# Nanobody variants against V-type ATP synthase subunit F

The target is V-type ATP synthase subunit F from Actinomycetes.

Target sequence: MSDFVAALGENVLLEGFGLAGASVYVAETEEDVRRSWAQLIGHAGVVILTPRAARAIGPAVGDPHSPLTVVLSS

Starting nanobody, numbered sequentially along the chain: QVQLQESGGGLVQPGGSLRLSCAASGFTVRDYFMSWVRQAPGEGREWVSSISAGGGTTYYADSVKGRFTIARDNVKNTLYLLMDSLKSDDTAVYYCARLDLRRGRASWGQGTQVTVSS

Predicted starting complex, target first:
């Protein structure tokens, strides 16, 4: 299984939690979230998601063939 | 060298409690987004809990909210998972993970077994 880690979601939250670097996928719309998610399936082992990003992806977040997801919720 | 060593697992009855530890070396736990992830026999990995770099914010999967607490001890450079009100569904190998978004890499421990059985 891949050890590649990425973060995906709106910039203000990712920056606010100090999540920065080459593996950060900023996506401000649901369409951009889904596009980035499609690129990460099969490549990432772990994806950190903002709550809005997780909602945009929907049930696929729990799919056992998808990357492991970590949702930034309080 | 980055190393993560989990301990504290065991056999416990439903409703019981355990504290898992993850001793870290080769890096400072405070500086990273740290996670607990579990894997039950025959299943995929399931994220359990995370704590932000700097330690200000904790995150929990819905399945463990209110029952588990993630914490860390910066003096001992150790991550903890305090588990209360354990259920049979919590039976799994629990892994400590360091998530490094600068390099795009996860580092994993070898895991500790938790078995909740009557």
């Amino acid at each position: 299984m891949s050890d590649f880690v990425a973060a995906l979601g709106e910039n203000v939250l990712l920056e606010g939690f100090g999540l920065a670097g080459a593996s950060v996928y900023v996506a401000e719309t649901e369409e951009d979230v889904r596009r980035s998610w499609a690129q990460l399936i099969g490549h990432a082992g772990v994806v950190i998601l903002t709550p809005r990003a997780a909602r945009a992806i929907g049930p696929a977040v729990g799919d056992p063939h998808s990357p492991l997801t970590v949702v930034l919720s309080s | 060298q980055v190393q993560l060593q989990e301990s504290g697992g065991g056999l416990v009855q439903p409703g019981g409690s355990l504290r898992l530890s993850c001793a870290a070396s080769g890096f400072t736990v405070r500086d990273y987004f740290m996670s607990w992830v579990r894997q039950a026999p025959g299943e995929g990995r399931e994220w359990v809990s995370s704590i932000s770099a700097g330690g200000g914010t904790t995150y929990y999967a819905d399945s463990v909210k209110g029952r588990f607490t993630i914490a860390r001890d910066n003096v001992k450079n150790t991550l903890y998972l305090l588990m209360d009100s354990l259920k049979s569904d919590d039976t799994a190998v629990y892994y400590c993970a360091r998530l490094d978004l600068r390099r795009g890499r996860a580092s994993w421990g070898q895991g500790t077994q938790v078995t909740v059985s009557s």

All structures and binding effects here are computed, not measured.

## 1. Positions 102 and 104

Q: In the binder's CDR3 loop, Arg102 grazes target Ala20, Gly21 and Ala22, and Gly104 shares a backbone hydrogen bond with target Val5. What follows from changing Arg102 to Gly and Gly104 to Tyr?

A: The modelled interaction gets much weaker, so the starting design remains the parent sequence. No reliable bound structure emerges, and neither change can be blamed individually.

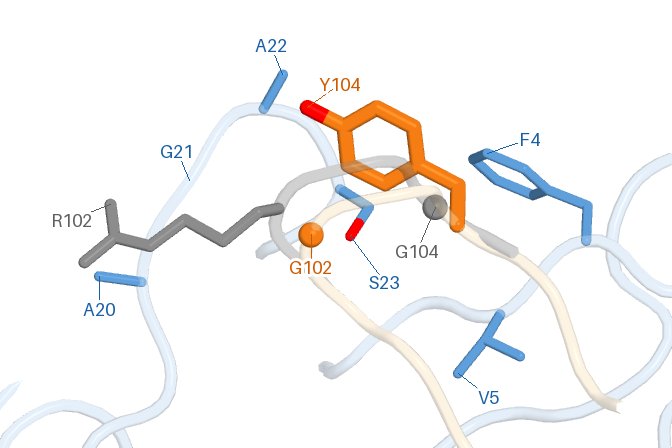
Arg102 to Gly and Gly104 to Tyr near target Val5 and Ala20, with old side chains gray, new ones orange and target residues blue. Here and below, any dashes link polar atoms that lie close in one sampled model; the discussion ignores those that don't recur across predictions.

## 2. Position 106

Q: The backbone of binder Ala106, in CDR3, hydrogen-bonds to that of target Asp3. What does Ala106 to Val do?

A: It brings a large predicted loss. The binder's placement becomes uncertain, perhaps because a branched side chain crowds the closely paired backbones.

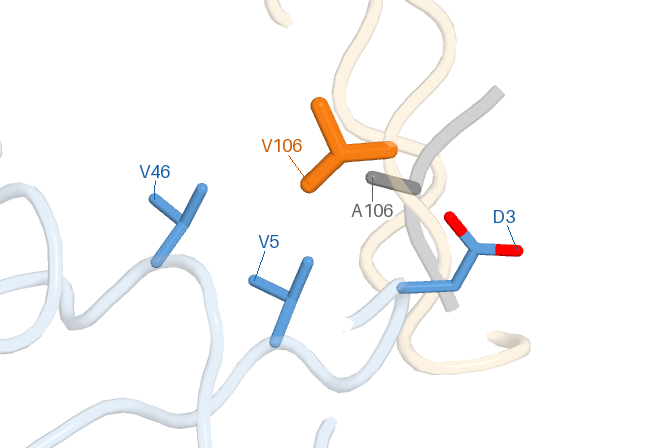
Ala106 to Val beside target Asp3, Val5 and Val46.

## 3. Position 99

Q: Binder Leu99, also in CDR3, rests against target Val5, Val46 and Ile48. How does Leu99 to Gly fare?

A: The predicted effect is strongly negative, with no dependable model of the complex. Removing the side chain probably leaves this hydrophobic patch uncovered.

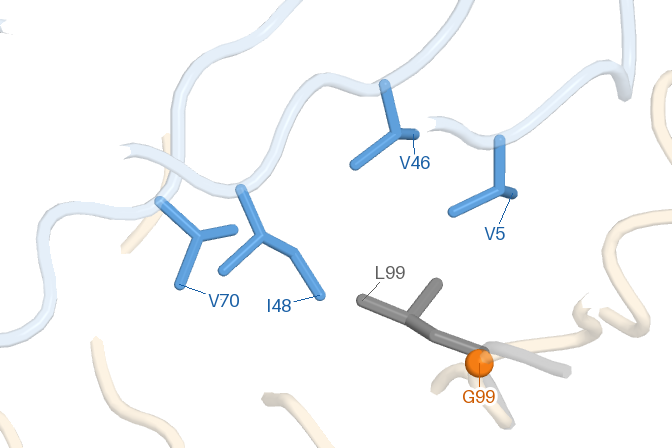
Leu99 to Gly, overlaid on the parent's pose, near target Val5, Val46 and Ile48.

## 4. Position 104

Q: Binder Gly104 meets target Val5 through its backbone. What happens with Gly104 to Ser?

A: The change is predicted to strengthen binding and enters the parent sequence. Serine keeps the backbone bond, lies against target Phe4 and hydrogen-bonds to target Ser23. Its small hydroxyl side chain seems to reach a polar partner without disturbing the backbone pairing, though contacts elsewhere also shift.

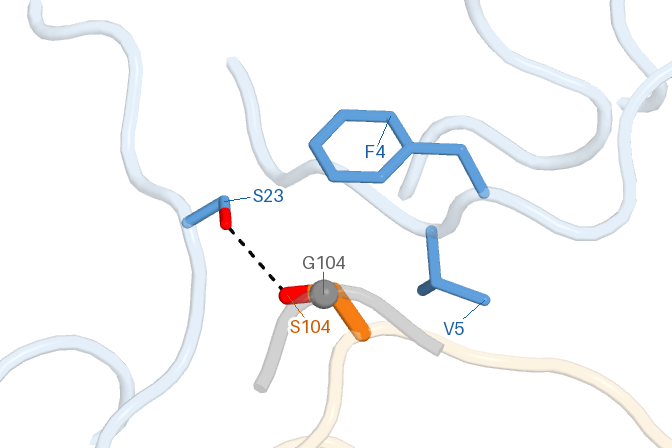
Gly104 to Ser with target Phe4, Val5 and Ser23.

## 5. Positions 33 and 105

Q: Binder Phe33, in CDR1, contacts target Phe17 and Val70, while binder Arg105 leans on target Asp3. What comes of Phe33 to Trp with Arg105 to Lys?

A: The modelled interaction gets weaker. Tryptophan keeps target Phe17 but trades Val70 for Leu72, and lysine only brushes Asp3 and Val5. Either shift could be responsible.

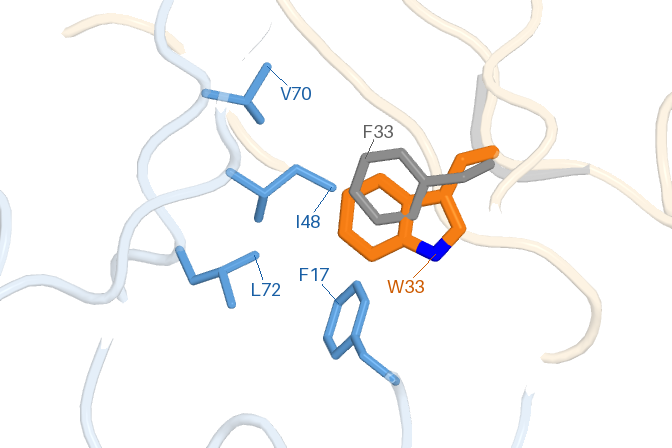
Phe33 to Trp among target Phe17, Val70 and Leu72.

## 6. Position 59

Q: Binder Tyr59, in CDR2, sits against target Leu72. What is the effect of Tyr59 to Trp?

A: It is predicted to be harmless but offers no clear gain, so tyrosine stays. Tryptophan touches the same leucine, suggesting that the larger ring adds little.

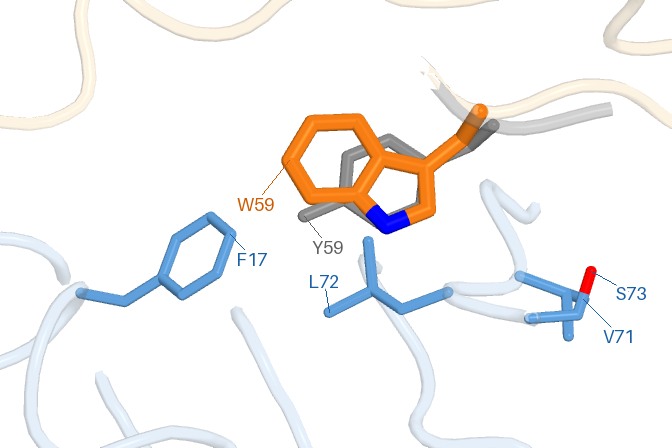
Tyr59 to Trp near target Phe17 and Leu72.

## 7. Position 99

Q: In the parent sequence, binder Leu99 contacts target Val5 and Val46. What about Leu99 to Trp?

A: A large predicted loss follows. The complex cannot be modelled with confidence, possibly because the rigid double ring is too big for the space leucine fills.

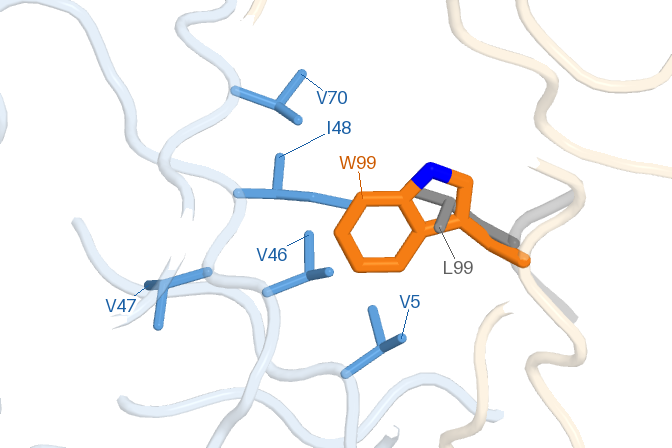
Leu99 to Trp, placed on the parent's pose, beside target Val5, Val46 and Ile48.

## 8. Position 106

Q: How does Ala106 to His fare, where the binder's backbone pairs with target Asp3?

A: It is predicted to weaken binding greatly. Histidine keeps that bond, adds one to the target's Ser2 backbone and touches Met1, Asp3 and Val46. Packing shifts elsewhere, including around target Phe17, so its bulk may unsettle the overall fit.

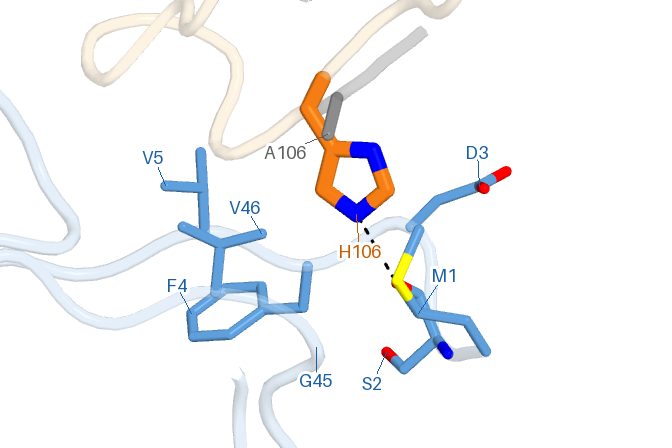
Ala106 to His with target Met1, Ser2, Asp3 and Val46.

## 9. Positions 101 and 106

Q: Binder Leu101, in CDR3, touches target Phe17 and Ala22, and binder Ala106 bonds to target Asp3. What do Leu101 to Thr and Ala106 to Lys do together?

A: Their predicted effect is strongly negative, and no trustworthy pose results. Lost hydrophobic surface at 101 or crowding at 106 could each contribute.

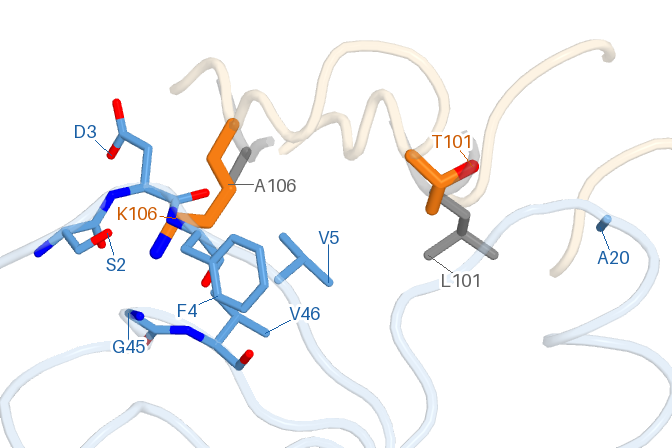
Leu101 to Thr and Ala106 to Lys, overlaid on the parent's pose, near target Asp3, Val5 and Ala20.

## 10. Position 104

Q: Binder Ser104 touches target Phe4 and hydrogen-bonds to Val5 and Ser23. What does Ser104 to Asp bring?

A: The modelled interaction gets much weaker. Aspartate retains these contacts and adds a bond to the target's Ser23 backbone, so the contacts do not explain the result. One possibility is the cost of partly burying a negative charge.

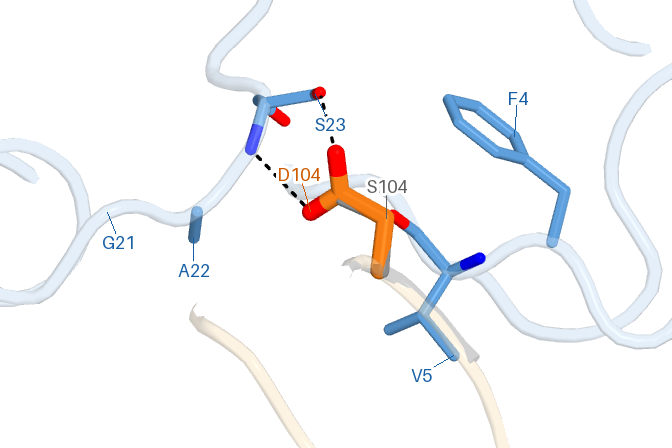
Ser104 to Asp beside target Phe4, Val5 and Ser23.

## 11. Positions 50 and 104

Q: Binder Ser50, in CDR2, just reaches target Val70, while binder Ser104 engages target Phe4, Val5 and Ser23. What happens with Ser50 to Arg and Ser104 to Arg?

A: The pair is predicted to be very harmful. No convincing complex forms in the model, and a long, charged side chain may be hard to accommodate at either site.

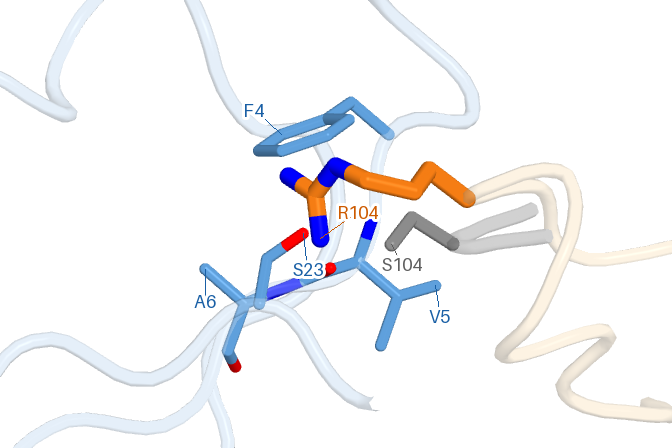
Ser104 to Arg, set on the parent's pose, near target Phe4 and Ser23.

## 12. Position 106

Q: Given binder Ala106's backbone bond to target Asp3, what does Ala106 to Tyr do?

A: The result is a large predicted loss. Tyrosine spreads over target Ser2, Asp3, Val5, Gly45 and Val46 and bonds to the Ser2 backbone, but the pairing with Asp3 disappears. Together with the valine and histidine variants, this suggests the position needs a small residue.

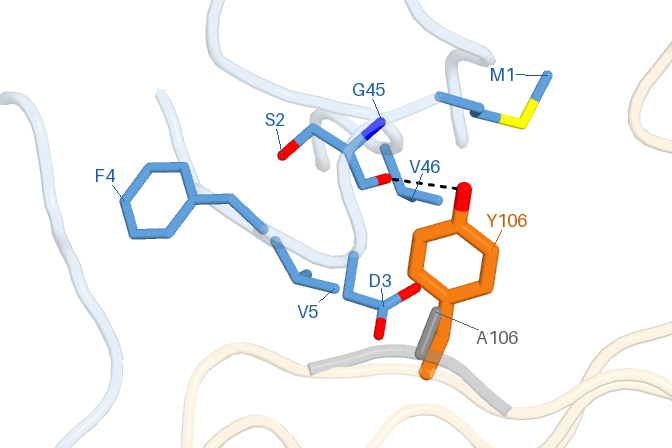
Ala106 to Tyr among target Ser2, Asp3 and Val46.

## 13. Position 99

Q: Binder Leu99 covers target Val5 and Val46. How does Leu99 to Tyr compare?

A: The predicted effect is negative. Tyrosine keeps both contacts and also reaches target Ile48 and Val70, while packing around Phe17 rearranges. A flat ring with a polar tip may suit this aliphatic patch less well than leucine does.

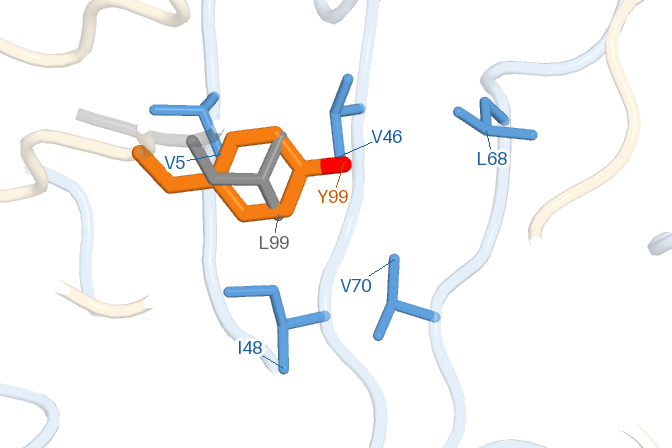
Leu99 to Tyr against target Val5, Val46, Ile48 and Val70.

## 14. Positions 102 and 104

Q: Binder Arg102 skims target Ala20 and Gly21, and binder Ser104 meets target Phe4, Val5 and Ser23. What follows from Arg102 to Gln with Ser104 to Gly?

A: This variant is predicted to weaken binding. Glutamine makes only faint contact, and glycine keeps just the bond to target Val5. Losing serine's contacts is the likely cause, in line with variant 4, though glutamine may contribute.

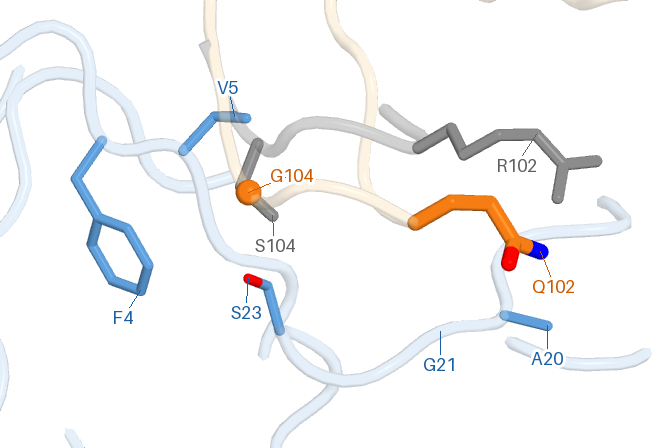
Arg102 to Gln and Ser104 to Gly near target Phe4, Ala20 and Ser23.

## 15. Position 102

Q: Binder Arg102 lies at the fringe of target Ala20 and Gly21. What is the effect of Arg102 to Trp?

A: The modelled interaction gets weaker. Tryptophan settles against target Ala20, and the contacts offer no clear reason for the decline.

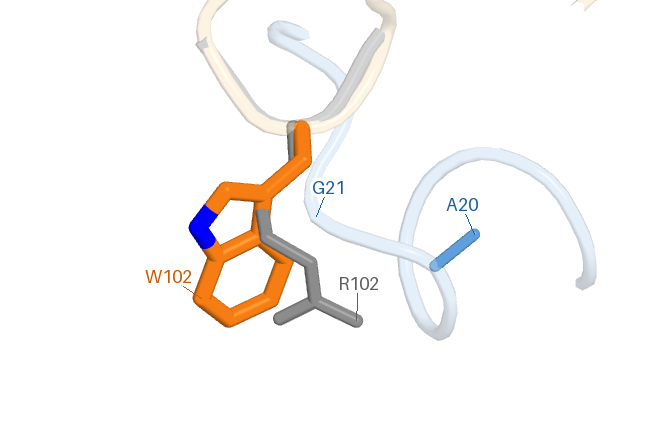
Arg102 to Trp beside target Ala20 and Gly21.

## 16. Positions 99 and 101

Q: Binder Leu99 touches target Val5 and Val46, and binder Leu101 touches target Phe17 and Ala22. What comes of Leu99 to His with Leu101 to Tyr?

A: Together they are predicted to be very harmful, leaving the bound arrangement unresolved. More polar, rigid rings probably fit these hydrophobic surfaces poorly, but their effects cannot be separated.

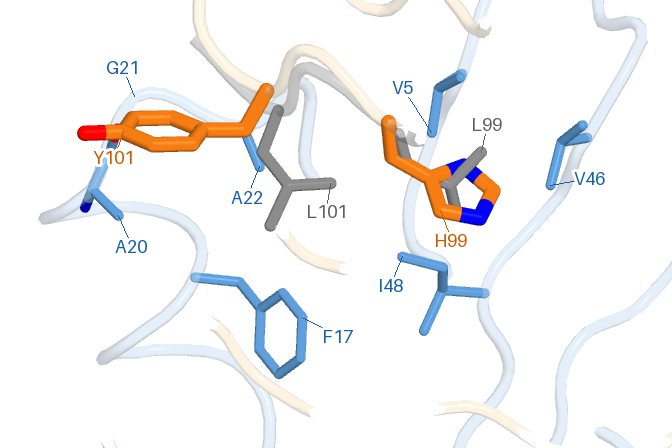
Leu99 to His and Leu101 to Tyr, overlaid on the parent's pose, near target Val5, Phe17 and Val46.

## 17. Positions 59 and 102

Q: Binder Tyr59 rests on target Leu72, and binder Arg102 brushes target Ala20 and Gly21. How do Tyr59 to Ala and Arg102 to Trp fare together?

A: They give a predicted gain, and both enter the parent sequence. Alanine contacts target Phe17 and Leu72, while tryptophan lies on target Ala20 and Gly21 and hydrogen-bonds to the Ala20 backbone. Binder Ser52 now reaches target Phe17, and binder Phe33 adds target Leu19 and Leu72, though binder Trp47 and Leu101 lose some contacts.

Only Ala59 distinguishes this variant from variant 15, so it is predicted to be helpful when Trp102 is present. Removing the ring may let neighbouring binder residues settle closer to the target.

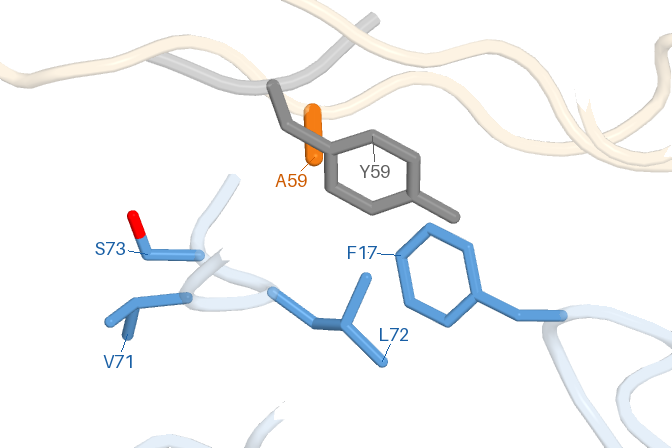
Tyr59 to Ala near target Phe17 and Leu72.

## 18. Position 59

Q: Binder Ala59 touches target Phe17 and Leu72. What does Ala59 to Trp do?

A: It is predicted to weaken binding sharply. Tryptophan contacts only target Leu72, and binder Phe33 and Ser52 lose their added contacts. Tryptophan and tyrosine fare alike in variant 6, so both rings may obstruct the fit that alanine allows.

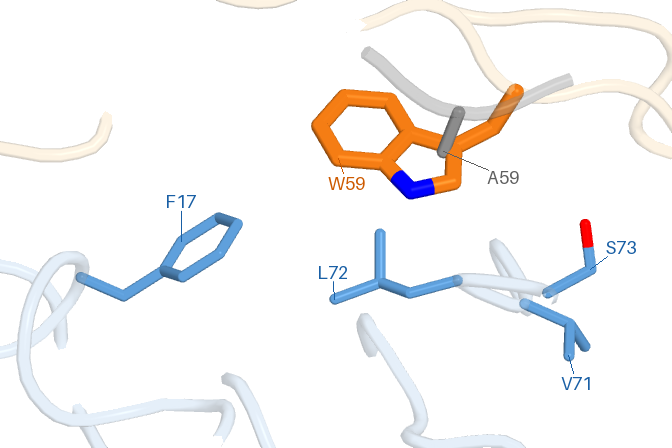
Ala59 to Trp beside target Phe17 and Leu72.

## 19. Positions 57 and 102

Q: Binder Thr57, in CDR2, touches target Phe17 and bonds to the Gly16 backbone, while binder Trp102 covers target Ala20 and Gly21 and bonds to the Ala20 backbone. What happens with Thr57 to Ile and Trp102 to Arg?

A: The predicted effect is strongly negative, and the parent sequence stands. No reliable pose is available. Isoleucine lacks threonine's hydroxyl and arginine lacks tryptophan's broad ring, so either change could matter.

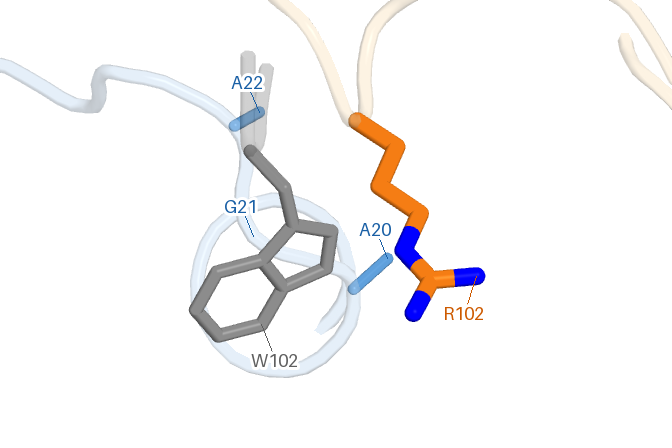
Trp102 to Arg near target Ala20, Gly21 and Ala22.

## What the predictions favor

The best design carries Tyr59 to Ala, Arg102 to Trp and Gly104 to Ser. It shows a large predicted gain over the start, with an interface modelled at moderate confidence.

Final sequence: QVQLQESGGGLVQPGGSLRLSCAASGFTVRDYFMSWVRQAPGEGREWVSSISAGGGTTAYADSVKGRFTIARDNVKNTLYLLMDSLKSDDTAVYYCARLDLWRSRASWGQGTQVTVSS

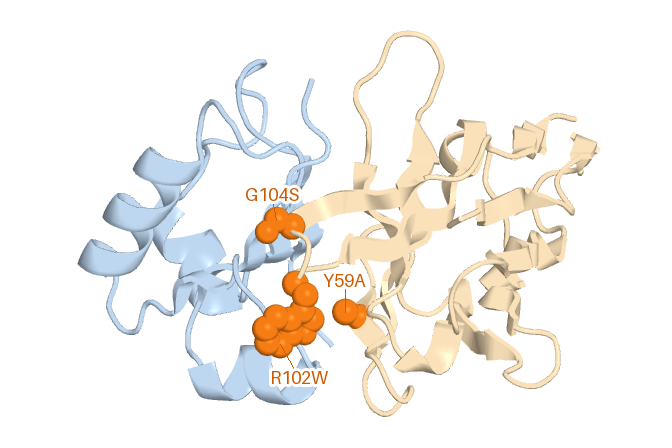
The whole final complex, with the target pale blue, the binder pale orange and side chains that differ from the start as orange spheres.

The predictions favor hydrophobic cover for the target's strands. Binder Leu99 sits on target Val5, Val46 and Ile48, with binder Leu101 alongside, and binder Phe33 spans target Phe17, Leu19, Ile48, Val70 and Leu72. The binder's framework residues Val37, Arg45 and Trp47 extend this cover across target Leu68, Val70 and Val71.

Where CDR3 pairs with the backbone of target Asp3 and Val5, small side chains do best: alanine at binder position 106 and uncharged, hydrogen-bonding serine at 104. Near target Phe17, the models favor a small Ala59 beside Thr57 on the binder, and Trp102 shows a predicted gain only together with Ala59.

The changes to avoid are glycine or rings at 99, bulk at 106, charge at 104 and large rings at 59, even where a bigger side chain touches more of the target.